# An antibody Fv against a DUF4404 family protein

Our target is a DUF4404 family protein from an Actinomycetes bacterium.

Target sequence: MPDDLEMLLERIRALIDANAEGAGLPRREVEPTLTEGYARALELDAECLRLEHRIDRLTMEIAAGHEVPAGKLSGLLRRLHETEQRGIQLRSLLAPLRELVAKAA

Starting Fv, each chain numbered sequentially: VH: QVQLLESGGGLVQPGGSLRLSCAASGFTGYGSTMSWVRQAPGKGLEWVSGISRTGGLIYYADSVKGRFTISRDNSKNTLYLQMNSLRAEDTAVYYCARGSAPGILLGAIEYWGQGTLVTVSS VL: QSVLTQPPSASGTPGQRVTISCSGSSSNIGFLDVSWYQQLPGTAPKLLIYKNNERPSGVPDRFSGSKSGTSASLAISGLQSEDEADYYCSAGDISLRTLVFGGGTKLTVL

Here is the predicted structure of the unmutated complex.
């Protein structure tokens, strides 16, 4: 099943596509999705920060000579990469959506 | 076009300080990891320091730890390196570097500046 | 000394294939991806290979990278005179908590 972020991305794409087909979209139709989009982007940034802190702590344990579970660091690095890529994807769609709101004024 | 332009290099006495700046232009709004890499005359590349996109993760090479401070101002698309207690062995061209992957330790530097020369000499 | 070990020099004639080795440890190349940089005389380095074997846009496919265990290799096929440069390998190091570079290899095209 698609996650909440994927559904949000689909809604953003639909609004962009509708405007490209010549429909003038009013601000009140677009603005709630834009607001939700930026809120979600901030949540992704916060998750990246938490992952960065966990990675930093883990690398300190390794540098101190402590044993860590196999695959733990690579798993955290993979999660950071995926979260960062989702943030890039979301922001690439928010910019044109923001322009739609600016023009609707 | 994407550009990284360093400034702030020059001649300084041992024990002195310099602040390097790196102005980034042509980037679309999403940031990346940034770092400083130096190259002493006739020598190889040495990684100096790196900072994550959020600024929440910072690493330093042991040779500069406690003397250098990396920072960034994302509202100005600018990276800084405050260099204190400079030594002759800090003489190098300092390159501003922008990473291609999340996390500083993932390691690819996609864009390099042209470098700024720092000379530490009596 | 550099954390990653490269031969200080390499050479070849136009059209030949040259390889440049990069030797590391389990704390760097053994765990994290390798990148390679080309530095032409008097210029800044340029990314040549990332993620062990991937090329950024604009880098010809005669440049290739590989990794096995704690070692990596850059191969340049169809060697050309403009390939004369210094080449550096790089990876993150989880024990040092830094990026690390090799000492560089000066490639001469004879």
């Amino acid at each position: 099943m698609p996650d909440d972020l994927e559904m949000l991305l689909e809604r953003i794409r639909a609004l962009i596509d509708a405007n490209a087909e010549g429909a003038g979209l009013p601000r009140r139709e677009v603005e709630p999705t834009l607001t939700e989009g930026y809120a979600r982007a901030l949540e992704l940034d916060a998750e990246c920060l938490r992952l960065e802190h966990r990675i930093d702590r883990l690398t300190m344990e390794i540098a101190a000579g402590h044993e860590v579970p196999a695959g733990k660091l690579s798993g955290l690095l993979r999660r950071l990469h995926e979260t960062e890529q989702r943030g890039i994807q979301l922001r690439s769609l928010l910019a044109p959506l923001r322009e739609l709101v600016a023009k609707a004024a | 076009q994407v550009q990284l332009l360093e400034s702030g290099g020059g001649l300084v006495q041992p024990g002195g300080s310099l602040r390097l700046s790196c102005a980034a232009s042509g980037f679309t709004g999403y940031g990346s990891t940034m770092s400083w890499v130096r190259q002493a005359p006739g020598k190889g590349l040495e990684w100096v320091s790196g900072i994550s996109r959020t600024g929440g993760l910072i690493y330093y090479a042991d040779s500069v730890k406690g003397r250098f401070t990396i920072s960034r101002d994302n509202s100005k698309n600018t990276l800084y390196l405050q260099m204190n207690s400079l030594r002759a062995e800090d003489t190098a061209v300092y390159y501003c570097a922008r990473g291609s992957a999340p996390g500083i330790l993932l390691g690819a530097i996609e864009y390099w500046g042209q470098g700024t020369l720092v000379t530490v000499s009596s | 000394q550099s954390v990653l070990t490269q031969p200080p020099s390499a050479s070849g004639t136009p059209g030949q294939r040259v390889t440049i080795s990069c030797s590391g440890s389990s704390s760097n190349i053994g765990f994290l991806d390798v990148s390679w940089y080309q530095q032409l005389p008097g210029t800044a380095p340029k990314l040549l290979i990332y993620k062990n074997n991937e090329r950024p846009s604009g880098v010809p496919d005669r440049f290739s990278g590989s990794k096995s265990g704690t070692s990596a290799s850059l191969a340049i096929s169809g060697l050309q005179s403009e390939d004369e440069a210094d080449y550096y390998c790089s990876a993150g190091d989880i024990s040092l908590r830094t990026l690390v570079f090799g000492g560089g290899t000066k490639l001469t095209v004879l």

Every structure and outcome you will meet here is a model's prediction, not an experimental measurement.

## Heavy-chain S32G/R53M

We begin with Ser32, which has no steady target contact, and Arg53 in CDR-H2, which forms salt bridges with target Asp45 and Glu84. Together, the mutations are predicted to help binding, and this becomes our parent sequence.

The pose shifts. Met53 rests against target Cys48, Leu80 and Glu84, and its backbone hydrogen-bonds to Glu52, while Gly32 makes no steady contact. We cannot yet assign the credit.

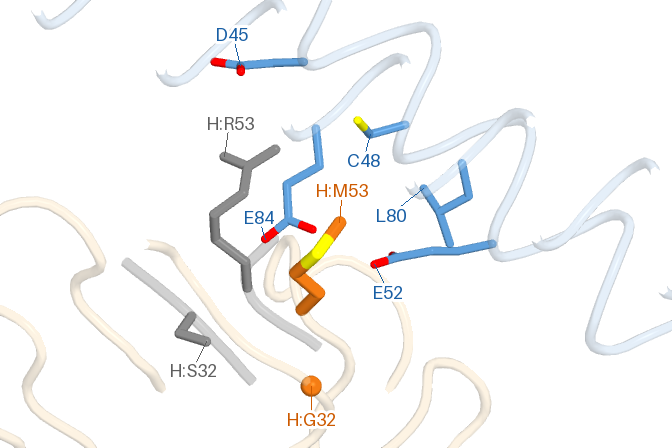
Heavy-chain S32G/R53M near target Asp45, Cys48, Glu52, Leu80 and Glu84, with old side chains gray, new ones orange and target residues blue. Dashes in these pictures mark polar contacts in a single prediction; only those that persist from model to model count as bonds in the text.

## Heavy-chain M53R

Now we exchange that methionine, with its packing around target Cys48, for the original arginine. Predicted binding improves, and we carry this forward.

The pose moves again and both salt bridges return, so this acidic patch seems to prefer a positive charge. Only S32G now separates us from the start, which credits it with the net gain, perhaps through backbone freedom in CDR-H1.

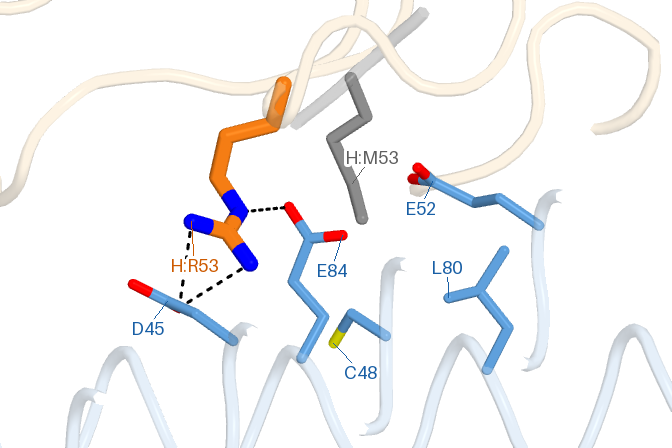
Heavy-chain M53R with target Asp45, Cys48, Glu52, Leu80 and Glu84.

## Heavy-chain P102Y/G103I

In CDR-H3, Pro102 lies against target Leu80, His81 and Glu84, and Gly103 just grazes Leu80. The pair appears to disfavor binding in the model, so the parent sequence stays.

Tyr102 keeps those partners and hydrogen-bonds to His81, and Ile103 reaches target Glu52 and Ile55. But heavy-chain Tyr30 loses target Arg91, and light-chain Ile94 loses Leu73. Added bulk may disturb the fit elsewhere.

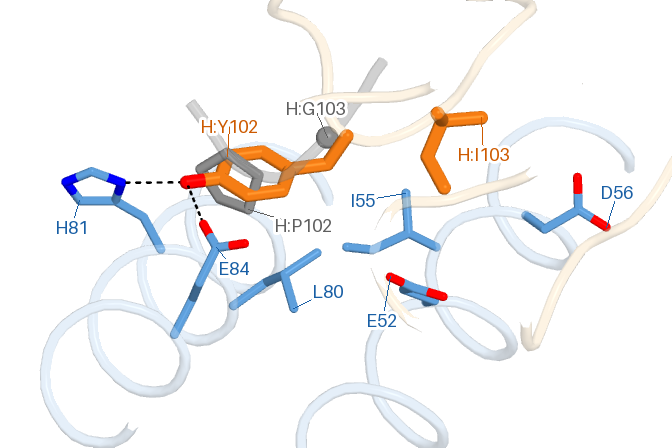
Heavy-chain P102Y/G103I with target Glu52, Ile55, Asp56, Leu80, His81 and Glu84.

## Heavy-chain G103M and light-chain R97W

We change Gly103 again, along with Arg97 in CDR-L3, which salt-bridges target Asp56, hydrogen-bonds to Thr59 and leans on Met60. The computed verdict is strongly detrimental, and we discard the variant.

No reliable pose emerges. Losing the charge pair or crowding the interface could each be responsible.

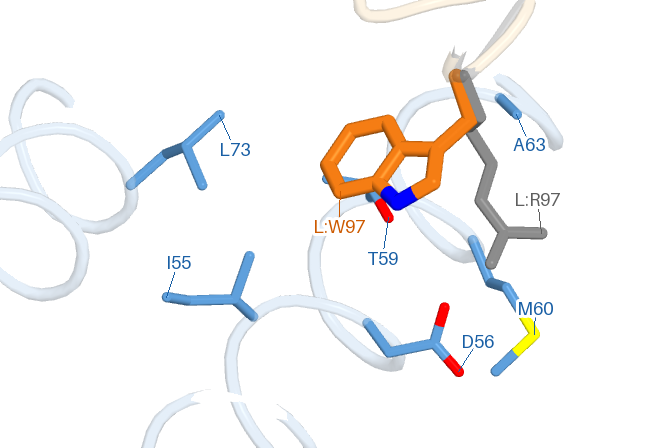
Light-chain R97W laid onto the earlier pose, with target Ile55, Asp56, Thr59, Met60, Ala63 and Leu73.

## Heavy-chain A101L/L106E

Ala101 has no steady partner, while Leu106 sits against target Leu77. This variant is a keeper, predicted to bind better, and becomes the parent sequence.

Leu101 only brushes target His81, and Glu106 still meets Leu77, presumably through its carbon stem. These contacts explain little, and we cannot separate the two mutations.

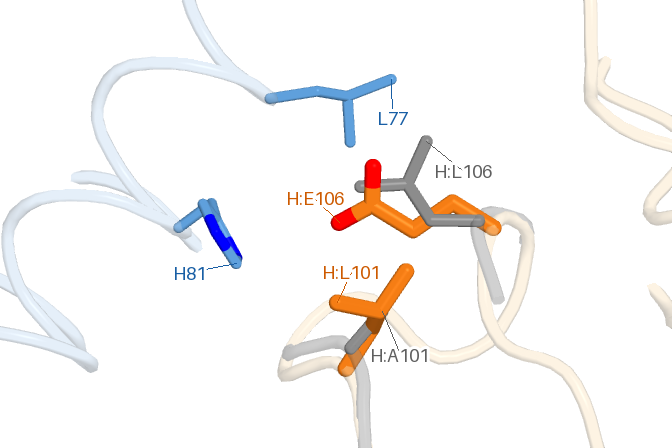
Heavy-chain A101L/L106E with target Leu77 and His81.

## Heavy-chain I104P

Ile104, also in CDR-H3, makes no lasting contact. Placed in the parent sequence, proline seems favorable to predicted binding, so we keep it.

Pro104 has no steady partner either. Elsewhere, heavy-chain Leu57 gains target Ile55, while heavy-chain Tyr30 lets go of Gly87 and Ile88. Proline restricts the backbone and may steady a useful loop shape.

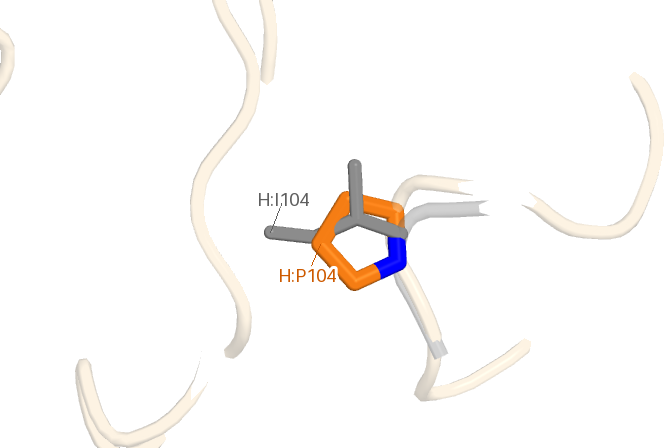
Heavy-chain I104P, with no target residue close enough to draw.

## Heavy-chain E106Q

Next we remove the charge from Glu106, beside target Leu77, while keeping its shape. This hurts predicted binding, and glutamate stays.

Gln106 still touches Leu77, and heavy-chain Tyr59 gains a hydrogen bond to target Asp56. However, heavy-chain Leu57 loses target Ile55 and Pro102 loses Glu84. The charge may help position the loop, though we see no salt bridge.

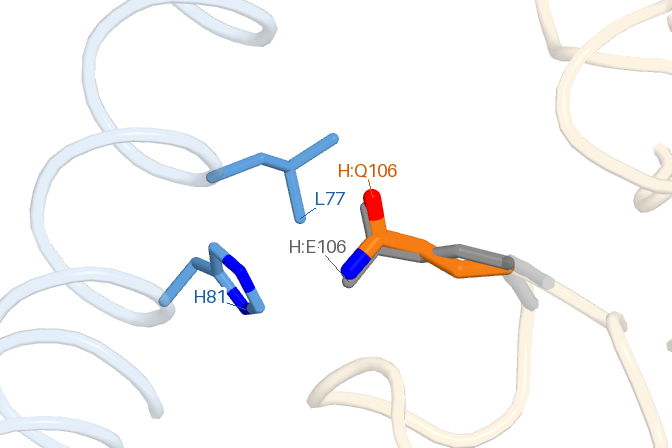
Heavy-chain E106Q with target Leu77 and His81.

## Heavy-chain Y30F/Y59R

Tyr30 rests on target Arg91, and Tyr59 skims Ile55, Asp56 and Thr59. Predicted binding worsens sharply, so neither mutation is kept.

Arg59 forms a salt bridge with Asp56, but Phe30 has no steady contact, and packing is lost at target Ile55, Leu73 and Glu84. The missing hydroxyl may matter, or Arg59 may compete with light-chain Arg97 for Asp56.

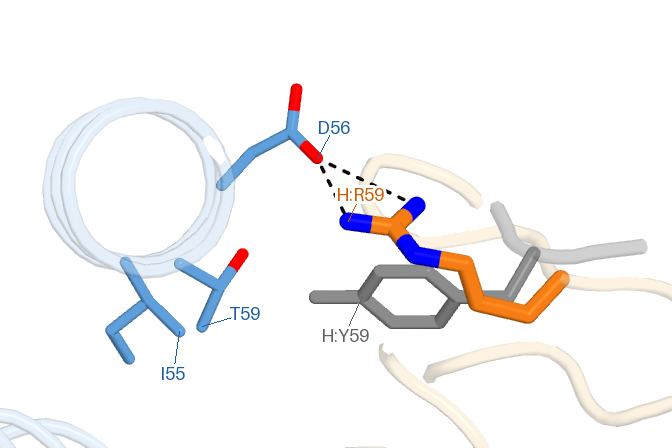
Heavy-chain Y59R with target Ile55, Asp56 and Thr59.

## Heavy-chain P102E

We return to Pro102 and its seat on target Leu80, His81 and Glu84. Taken on its own, glutamate appears to disfavor binding in the model, and proline remains.

Glu102 hydrogen-bonds to His81 but gives up Leu80 and Glu84. A flexible acid is probably a poor substitute for a compact ring between a leucine and another acid.

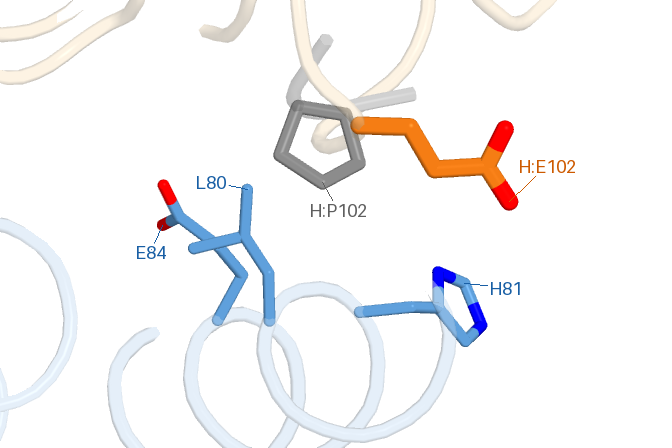
Heavy-chain P102E with target Leu80, His81 and Glu84.

## Heavy-chain R53K

Arg53 bridges target Asp45 and Glu84, close to the like charge of Arg91. For lysine, the computed verdict is strongly detrimental, and the parent sequence stands.

Lys53 still touches Glu84 but forms neither salt bridge. Charge alone seems insufficient: spanning both acids probably takes arginine's longer reach and broad guanidinium group.

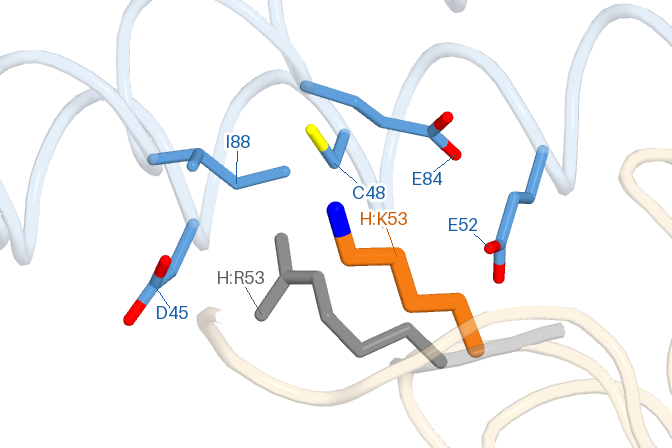
Heavy-chain R53K with target Asp45, Cys48, Glu52, Glu84 and Ile88.

## Heavy-chain E106Q/I109F

Here we change both Glu106, against target Leu77, and Ile109, which has no steady contact. We drop this variant, which is predicted to bind worse.

Gln106 keeps Leu77, and Phe109 finds no partner. The losses at target Ile55 and Glu84 repeat those of E106Q alone, so phenylalanine apparently offers no rescue.

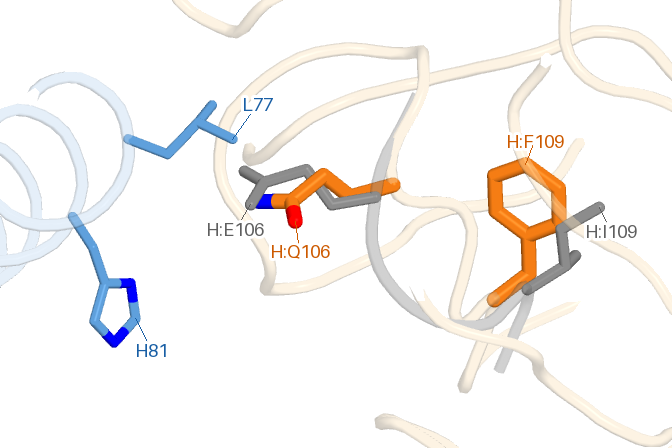
Heavy-chain E106Q/I109F with target Leu77 and His81.

## Light-chain F31E/R97G

Phe31 in CDR-L1 covers target Leu73, while Arg97 holds Asp56, Thr59 and Met60. The pair seems highly unfavorable to predicted binding, and we set it aside.

Glu31 merely grazes target Gly71, Leu73 and Ser74, and Gly97 holds nothing. A hydrophobic contact and a polar network disappear together, and either loss could be costly.

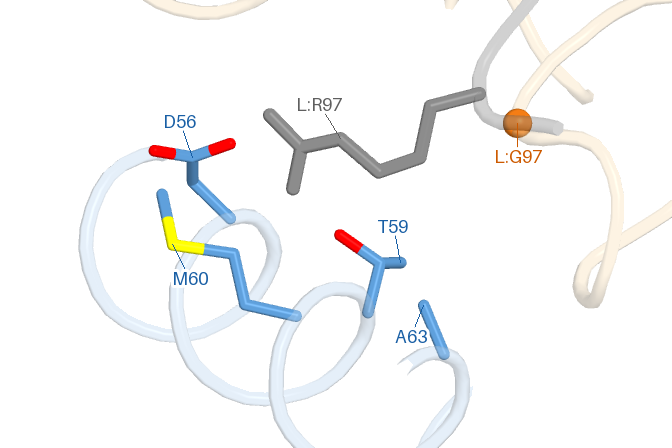
Light-chain R97G with target Asp56, Thr59, Met60 and Ala63.

## Heavy-chain P102Y

This time tyrosine alone replaces Pro102, the partner of target Leu80, His81 and Glu84. It hurts predicted binding badly, so we retain proline.

The pose shifts: Tyr102 hydrogen-bonds to target Thr59, and heavy-chain Pro104 lands on Leu73 and Leu77. Tyrosine could occupy the original site in the earlier double variant, so simple lack of room is an incomplete explanation. Proline's rigidity may be what counts.

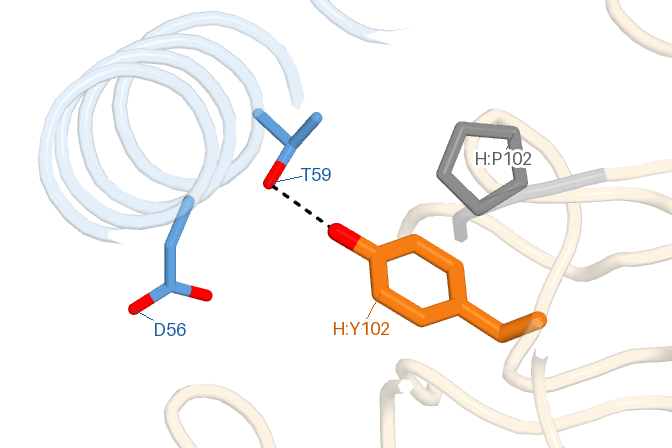
Heavy-chain P102Y with target Asp56 and Thr59, the old binder laid onto the new pose.

## Heavy-chain L57I

Leu57 in CDR-H2 nestles against target Glu52, Ile55 and Asp56. With its isomer, predicted binding worsens greatly, and leucine stays.

Ile57 keeps the two acids but misses Ile55, and light-chain Ile94 loses target Leu73. Branching closer to the backbone probably gives the wrong shape for this spot.

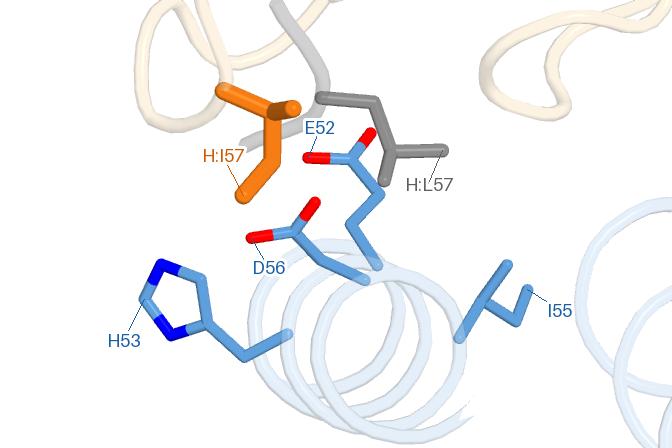
Heavy-chain L57I with target Glu52, His53, Ile55 and Asp56.

## Heavy-chain E106I

Glu106 lies on target Leu77, and we now make it hydrophobic. On its own, isoleucine appears to disfavor binding strongly in the model, and we do not keep it.

Ile106 still touches Leu77, but the contacts with target Ile55 and Glu84 vanish, as with glutamine. Both neutral replacements suggest that the charge matters indirectly.

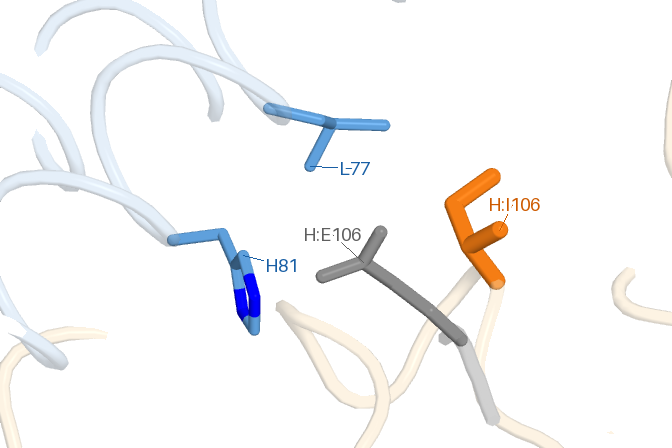
Heavy-chain E106I with target Leu77 and His81.

## What this target wants

Our best design carries heavy-chain S32G/A101L/I104P/L106E. It has a confidently modelled interface and is predicted to bind far better than the start.

Final sequence: VH: QVQLLESGGGLVQPGGSLRLSCAASGFTGYGGTMSWVRQAPGKGLEWVSGISRTGGLIYYADSVKGRFTISRDNSKNTLYLQMNSLRAEDTAVYYCARGSLPGPLEGAIEYWGQGTLVTVSS VL: QSVLTQPPSASGTPGQRVTISCSGSSSNIGFLDVSWYQQLPGTAPKLLIYKNNERPSGVPDRFSGSKSGTSASLAISGLQSEDEADYYCSAGDISLRTLVFGGGTKLTVL

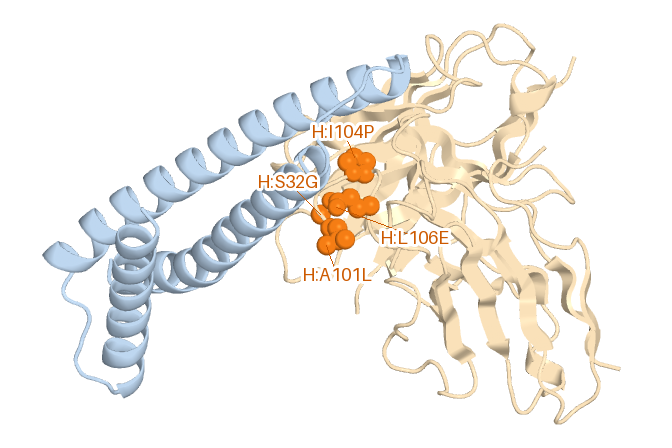
The final complex, with the target pale blue, the binder pale orange and side chains that differ from the start as orange spheres.

The predictions favor arginines facing the acids on this helical surface: heavy-chain Arg53 for target Asp45 and Glu84, and light-chain Arg97 for Asp56, although the latter is never changed alone. Heavy-chain Ser52 and Thr54 supply hydrogen bonds to target Glu52.

Packing comes from heavy-chain Leu57 on target Ile55, compact Pro102 on Leu80 and His81, and Tyr30 on Arg91, with light-chain Phe31 and Ile94 on target Leu73. The predictions also favor heavy-chain Gly32 and Pro104, probably for loop shape, and Glu106 over glutamine or isoleucine.

They argue against enlarging heavy-chain positions 102 and 103, stripping the light-chain contacts, or assuming that swaps such as heavy-chain R53K and L57I are harmless. Here, a new hydrogen bond or salt bridge often fails to repay the packing lost elsewhere.